An arginine at the end of a helix stood out on the target, a Fido domain-containing protein from the Terrabacteria group: both CDR1 and CDR2 of the starting nanobody reached it. All structures and outcomes here were computed, and no affinity was measured.

Target: MNLQEKKDYVLENLHFVPEEEKNLFDFNFVCVLTRNSVGMESGKRASLEEVVSIIRGYHVRVDETLKRSVYNHYKAYNMMLKFLNENKDKKLTEEFLKDLHAELTNGILDSGGLYRNVNIQIKGSMHTPCDYVKVYDRMKKYFYDVNHTDKSPIENAAYAHLQLAKIHPFLDGNGRLARLMLDFFLIKDGFVPISIPAKRRLEYFDLLEEFKVNKNSVPFENFIDELLNKEYDRMIEMINRYKK

Starting nanobody, numbered sequentially rather than by an antibody scheme: QVQLQESGGGLVQAGGSLRLSCAASGNVYIIDEMGWYRQAPGKERELVASIDNFSYTDYADSVKGRFTISRDNAKNTVYLQMNSLKPEDTAVYYCAAYQMQYGILFGGYKYRNQYWGQGTQVTVSS

Predicted structure:
Amino acid sequence: MNLQEKKDYVLENLHFVPEEEKNLFDFNFVCVLTRNSVGMESGKRASLEEVVSIIRGYHVRVDETLKRSVYNHYKAYNMMLKFLNENKDKKLTEEFLKDLHAELTNGILDSGGLYRNVNIQIKGSMHTPCDYVKVYDRMKKYFYDVNHTDKSPIENAAYAHLQLAKIHPFLDGNGRLARLMLDFFLIKDGFVPISIPAKRRLEYFDLLEEFKVNKNSVPFENFIDELLNKEYDRMIEMINRYKK
Amino acid sequence: QVQLQESGGGLVQAGGSLRLSCAASGNVYIIDEMGWYRQAPGKERELVASIDNFSYTDYADSVKGRFTISRDNAKNTVYLQMNSLKPEDTAVYYCAAYQMQYGILFGGYKYRNQYWGQGTQVTVSS
Repeated sequence: MNLQEKKDYVLENLHFVPEEEKNLFDFNFVCVLTRNSVGMESGKRASLEEVVSIIRGYHVRVDETLKRSVYNHYKAYNMMLKFLNENKDKKLTEEFLKDLHAELTNGILDSGGLYRNVNIQIKGSMHTPCDYVKVYDRMKKYFYDVNHTDKSPIENAAYAHLQLAKIHPFLDGNGRLARLMLDFFLIKDGFVPISIPAKRRLEYFDLLEEFKVNKNSVPFENFIDELLNKEYDRMIEMINRYKK
Repeated sequence: QVQLQESGGGLVQAGGSLRLSCAASGNVYIIDEMGWYRQAPGKERELVASIDNFSYTDYADSVKGRFTISRDNAKNTVYLQMNSLKPEDTAVYYCAAYQMQYGILFGGYKYRNQYWGQGTQVTVSS
């Protein structure tokens, strides 16, 4: 099956899966996404068991900033899902993006939800993000482009991630926010969300650099397509355990 | 399944205080958030206060500075400390618990599972 056939198969057959199994699948996904995304830039991450414990409010021996980052990501993901559920047009707004950033950085960064007011460098990148005085204009164009696109769903979701990461509008948290924007636009167009695996970290950063330097989004689009296929294969396997 | 049991309601003079308790039992590990709602006669049920597993809180504007929500994870219990009570605070107070689910597999739609207590009466006399 191609990707569209897998998507259609899941939509048509998910009703065979018990509600509790769907809930467990969804909870496992957000735990995996959180584990992979929170530690992506630093390389320091909680285990999956520690992530589950943090989300459920159990005691863990984890660095306080990492612990708070884990819980904030879980809450921001739920905010994103709530927004997509409640807004029929599913249009990304500046206010909502800033609210997500504020949630991701709550209790960690004093400037949560505020665009940077200094110039920055991204370590290991040959690209310098725009002057901070240009951030508002670049973000205005970003919101227009992601909401008014003739790109395919995968191309637009990839762009939403890649361009946000390239603009780098905040002092910190841009990577986590970009990974949420990837999933926002996948979900908006009726796809499932994906998680970028921690073990593919270096490959992922190379794909971001290719866009930053050469404006070539195709390798990242192919990477997203691969991850979508794997996620749909996992869902199909789950469905087929209950479909007789 | 989650069961919620409220206690601590009653009659109190204006300016007084009450402390409500809500004990959760059953499958409590699925709870993402607990809170208190209230419903006065002839009015819609409204949020009073909520608290999540990381102790982030939210309050209705009408109770900010007077009411405090807290939790005891060891007892699976949430408390509402109500100070400087007014006759307008008279209502049936309901404990609620929420399990957040996202509806990706349903085309972006999801039901939020909710659990409710039976309510406890709070009456503030002038």

That arginine, target R56, formed a salt bridge with binder D32. CDR2 lay around target Y71, and CDR3 reached target L14, L81, I187 and M235.

The binder mutation L105→D was a probable impairment. The leucine had rested against target L14 and M235, and with aspartate the complex could not be modelled reliably, plausibly because a charge is costly to bury among greasy side chains.

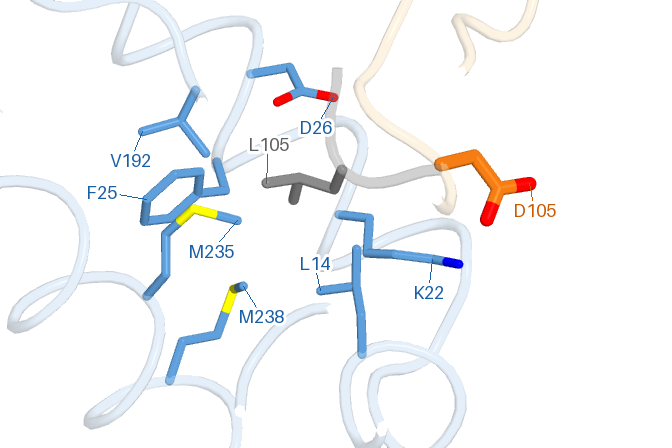
L105→D near target L14 and M235, with the old side chain gray, the new one orange and target residues blue. Only one of the repeated predictions is pictured each time, with dashes for its possible hydrogen bonds; the description keeps to bonds found in a majority of the models.

I30→W amounted to a large predicted improvement and became the current lead. Isoleucine had only grazed target R56. Tryptophan lay against target L24 and F27, and its backbone hydrogen-bonded to R56, while binder Y109 gained contact with target L84 and N85. The broad indole probably covered a hydrophobic patch that isoleucine could not reach.

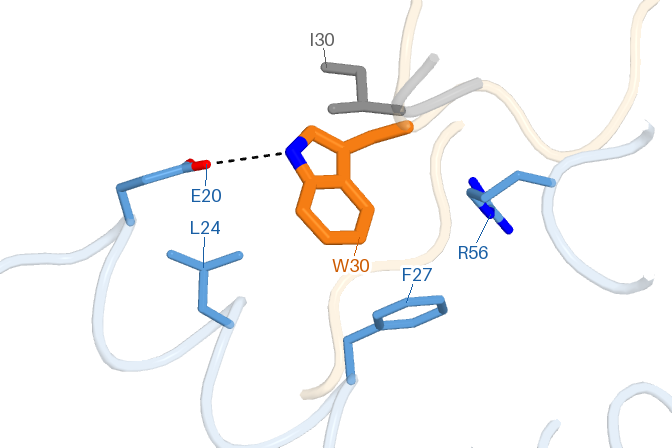
I30→W beside target L24, F27 and R56.

Per the model, F54→W with F106→Y lowered affinity sharply. Binder F54 had sat against target K67, R68 and Y71, and F106 against target E19, K22 and N23. No dependable pose emerged; either larger ring may have crowded its site.

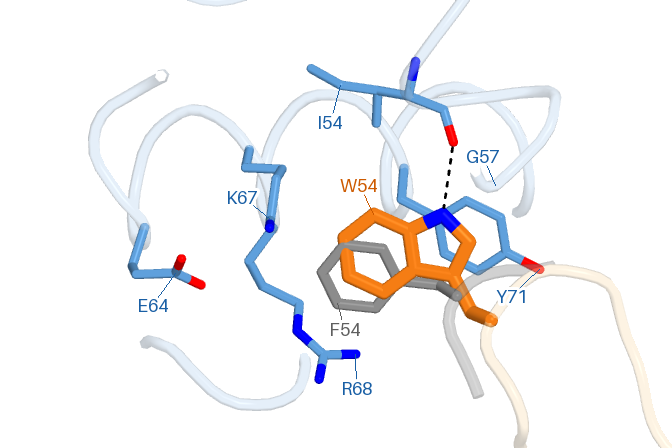
F54→W beside target K67, R68 and Y71.

The predicted effect of Y56→R with F106→Q was neutral, so the lead stood. The binder's new arginine kept the tyrosine's contacts with target Y71 and N72, lost the hydrogen bond to R68 and formed a salt bridge with E103. Glutamine replaced aromatic contact with hydrogen bonds to target N23 and the E19 backbone. Gains and losses apparently balanced.

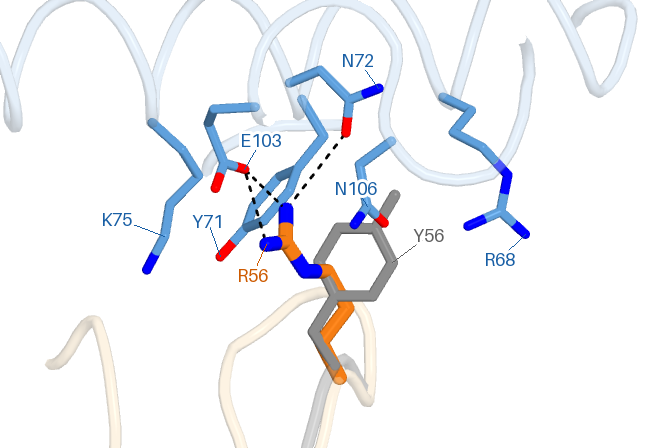
Y56→R among target R68, Y71, N72 and E103.

The Y29→F variant was predicted to engage the target about as strongly as the current lead, and was set aside. The ring exchanged target Y58 for F27 but kept its contact and backbone hydrogen bond with R56, suggesting that the hydroxyl was dispensable.

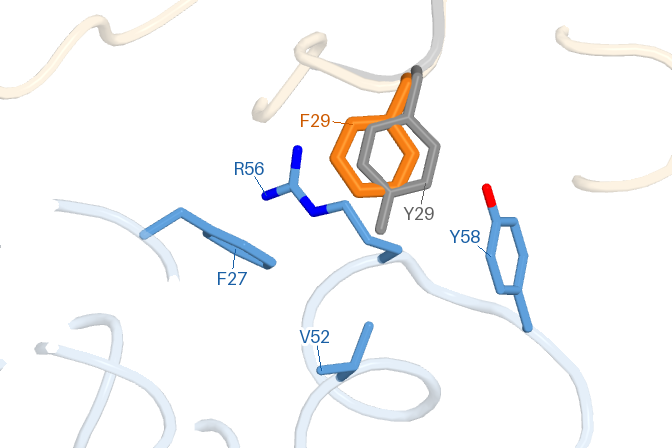
Y29→F near target F27, R56 and Y58.

Combining Y29→F, Y56→R, Y98→K and F106→Q gave tighter computed binding, and all four were carried forward. Binder F29 again met target F27, the new arginine paired with target E103, and Q106 hydrogen-bonded to target N23. The backbone of binder I31 also bonded to target R56. Position 98 had no stable target contact before or after, and the other mutations had been neutral earlier, so the contacts did not readily explain the gain.

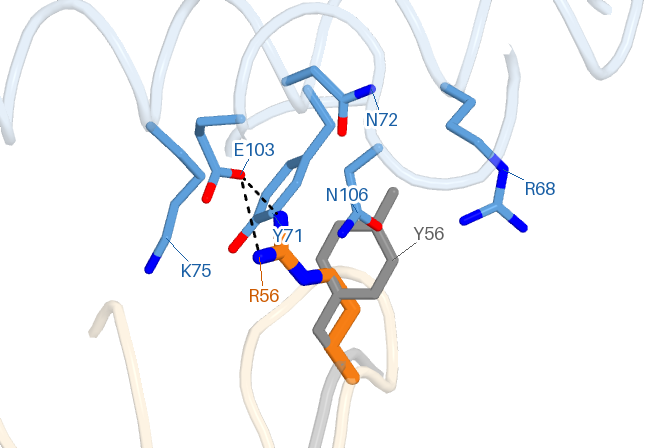
Y56→R, within the combined variant, near target Y71 and E103.

Y102→T was a probable wash and was not kept. Tyrosine had touched target N78, L81 and K82, whereas threonine reached only N78. The ring's extra coverage seemed to add little.

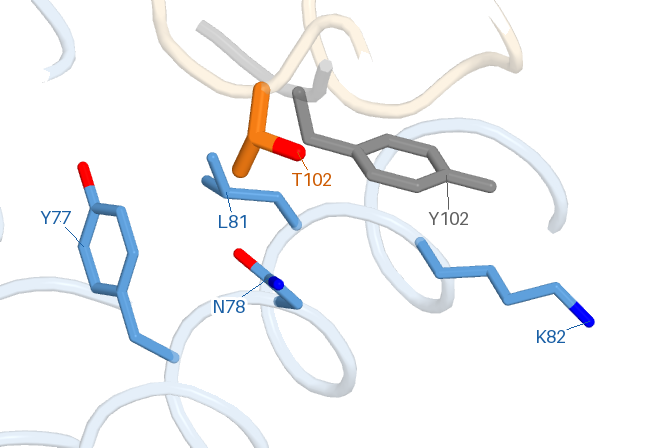
Y102→T beside target N78, L81 and K82.

W30→R with I104→W came out as a major predicted setback. Arginine formed a salt bridge with target E20 but gave up the indole's contacts with N23, L24 and F27. Tryptophan at 104 reached target V192, P193 and M235, losing I187 and a backbone hydrogen bond to D26. Either change could have been responsible.

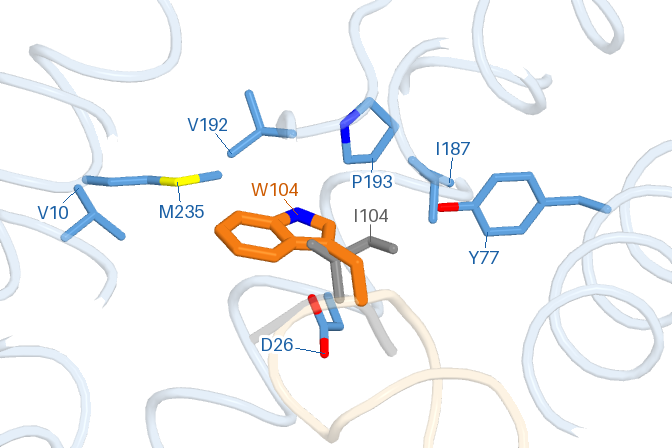
I104→W among target I187, V192, P193 and M235.

According to the model, D32→V with G103→Y weakened binding greatly, leaving no trustworthy pose. Valine could not reproduce the aspartate's salt bridge to target R56 or its hydrogen bond to Y74. Glycine had only brushed target D26 and L81, but a tyrosine may have lacked room or distorted the loop.

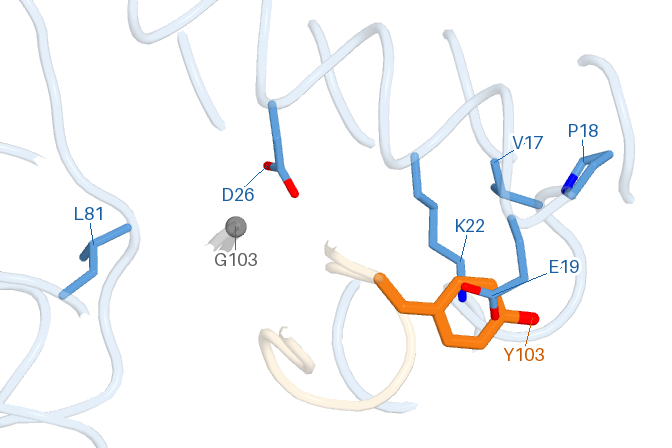
G103→Y, laid onto the earlier design's pose, near target D26 and L81.

The computed effect of F29→T, D52→I, R56→L and L105→I together was severely detrimental, and the binder could not be placed with confidence. The mutations removed the ring beside target F27, a hydrogen-bond partner for target Y71 and the charge facing target E103. They also reshaped the side chain between target L14, F25 and M235. No single cause could be assigned.

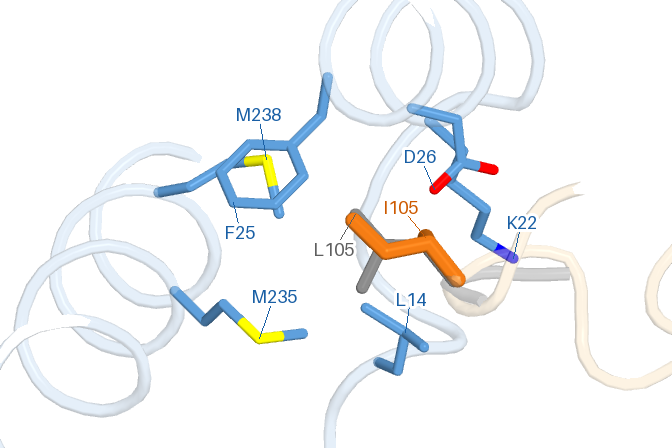
L105→I among target L14, F25, M235 and M238.

With F29→Q, the binder was expected to engage the target less strongly than the current lead. Glutamine lost the contact with target F27 and only skimmed E20 and R56. Target R56 also lost its bonds to the backbones of binder W30 and I31 and its salt bridge with D32. An aromatic ring at 29, whether tyrosine or phenylalanine, probably held CDR1 in register.

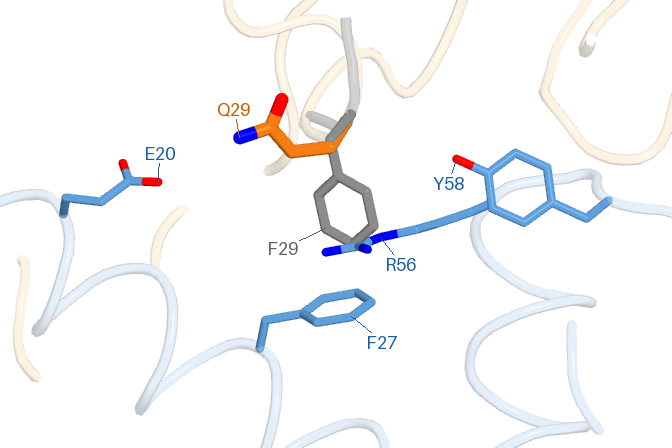
F29→Q near target E20, F27 and R56.

The reversion W30→I gave weaker computed binding. Isoleucine kept the backbone hydrogen bond to target R56 but lost the hydrogen bond to E20 and the contacts with N23, L24 and F27. This pointed to the indole itself as the source of the earlier gain.

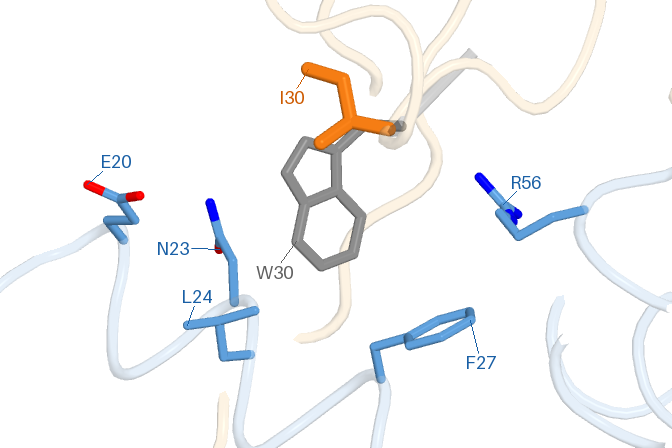
W30→I beside target E20, N23, L24 and F27.

W30→R with Y102→H was a probable impairment, and a large one. Arginine again paired with target E20 and left L24 and F27. Histidine moved from the tyrosine's site at target N78, L81 and K82 to D26 and Y74. Since threonine had been tolerated at 102, losing the indole was the likelier cause, though not an isolated one.

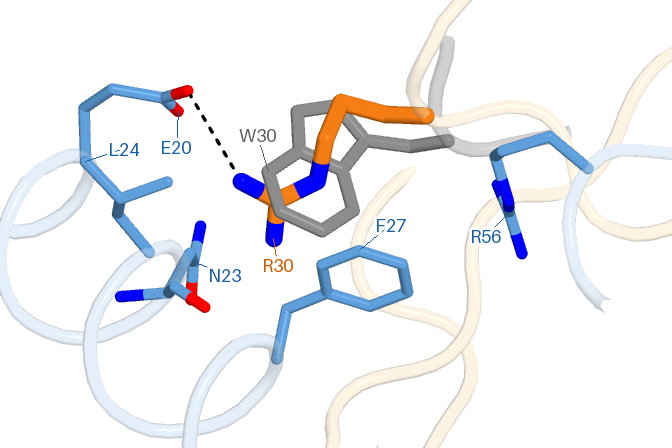
W30→R near target E20, L24 and F27.

W30→N, E33→D, Y102→H and K110→L added up to a steep predicted setback. Of the indole's partners, asparagine kept only target F27, while histidine met target D26, Y74 and N78. Positions 33 and 110, previously without stable contacts, gained some: aspartate paired with target K75, and leucine touched target N78 and L81. But binder D32 switched from target R56 to K75, and the F29 and I31 backbones released R56. CDR1 had apparently slipped.

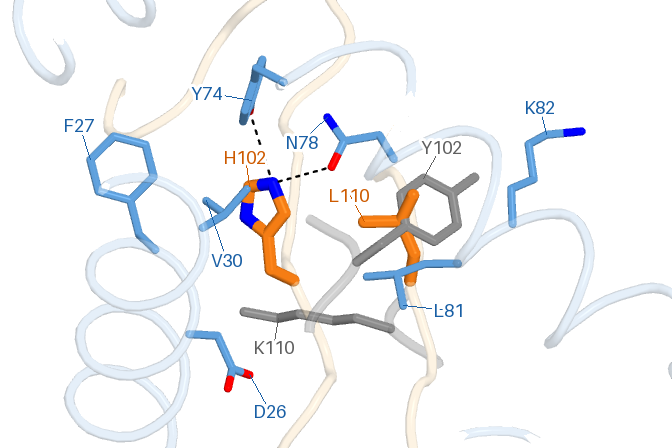
Y102→H and K110→L near target D26, Y74, N78 and L81.

In the model, F29→W, D32→M, Y102→L and I104→H reduced affinity drastically. Tryptophan still touched target F27 and R56, but CDR1 lost its backbone bonds to R56, and methionine touched target Y74 without the aspartate's polar bonds. Leucine shifted to target N23, D26 and F27, and histidine lost target I187 and P193. Both loops may have contributed to the loss.

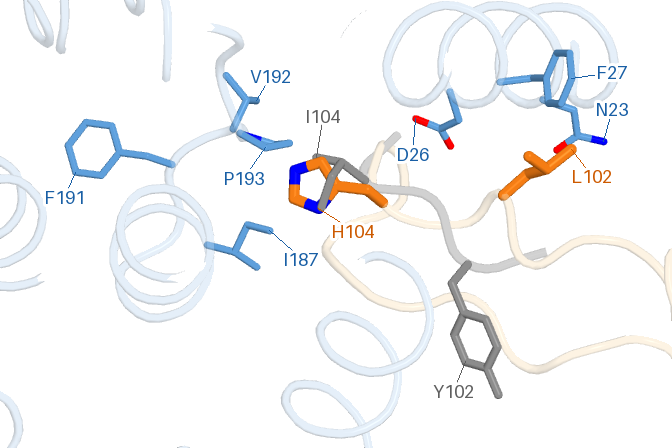
I104→H and Y102→L near target D26, F27, I187 and P193.

The predicted effect of D52→E with N53→L was strongly unfavorable. Glutamate paired with target K75 in place of the aspartate's hydrogen bond to Y71. Leucine still touched target R56 but could not replace the asparagine's bond to the I55 backbone. Binder D32 also lost its bonds to target R56 and Y74, suggesting that short polar residues in CDR2 helped position the neighboring loop.

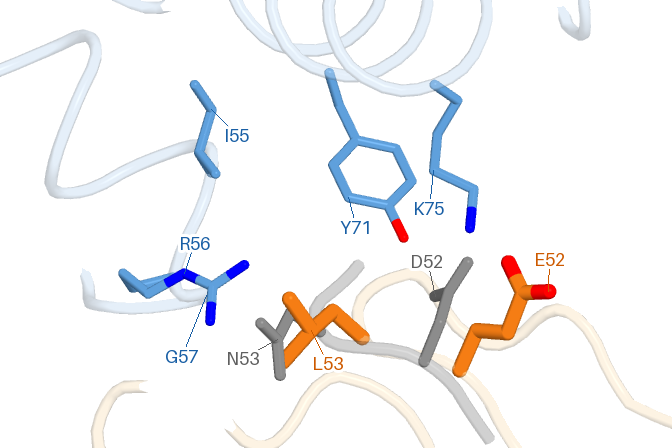
N53→L and D52→E near target I55, R56, Y71 and K75.

The K110→L and R112→E variant was predicted to engage the target more strongly than the current lead, and replaced it. Neither original residue had made a stable target contact. Leucine now lay along target N78, L81 and K82, and glutamate formed a salt bridge with K82. Swapping two positive charges for a hydrophobe and an acid plausibly suited this helix, although their shares could not be separated.

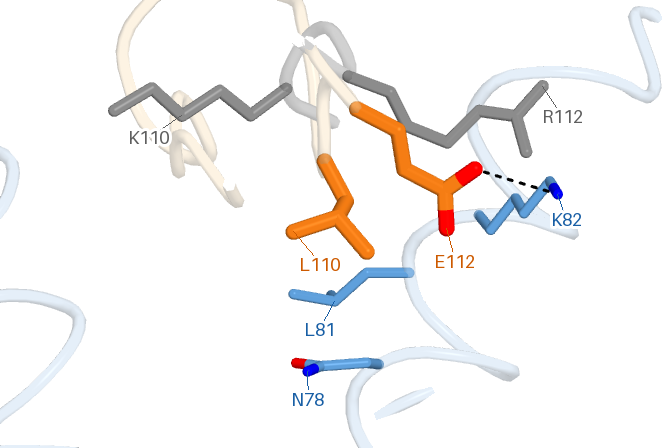
K110→L and R112→E beside target N78, L81 and K82, with the old binder laid onto the new pose.

This was the best design overall, with a confidently modelled interface and far better predicted binding than the start. It carried Y29→F, I30→W, Y56→R, Y98→K, F106→Q, K110→L and R112→E.

Final nanobody: QVQLQESGGGLVQAGGSLRLSCAASGNVFWIDEMGWYRQAPGKERELVASIDNFSRTDYADSVKGRFTISRDNAKNTVYLQMNSLKPEDTAVYYCAAKQMQYGILQGGYLYENQYWGQGTQVTVSS

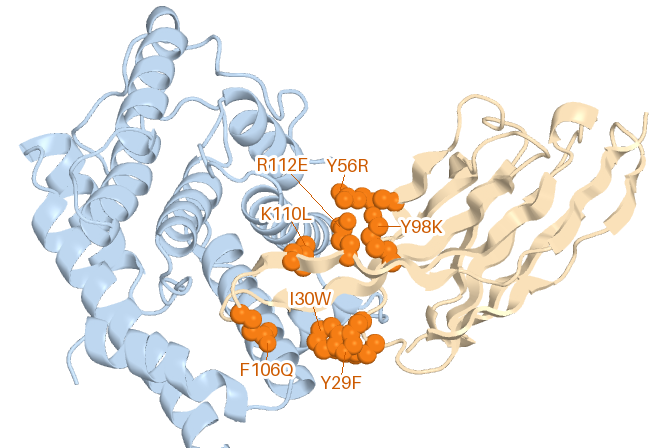
The whole final complex, with the target pale blue, the binder pale orange and side chains that differ from the start as orange spheres.

For this target, the predictions most clearly favored tryptophan at binder position 30, covering target L24 and F27, an aromatic ring at 29, and leucine at 105 against target L14 and M235. Evidence from combined mutations supported keeping binder D32 paired with target R56, short polar residues at 52 and 53, F54 beside target Y71, glycine at 103 and isoleucine at 104. It also favored a hydrophobe at 110 together with an acid at 112, facing target L81 and K82. Binder positions 56, 102 and 106 appeared more forgiving.

The predictions argued against putting an acid into the hydrophobic site at 105, replacing the ring at 29 with a polar side chain, or giving up the indole at 30, even for a salt bridge. New charge pairs elsewhere did not rescue variants in which binder D32 had let go of target R56.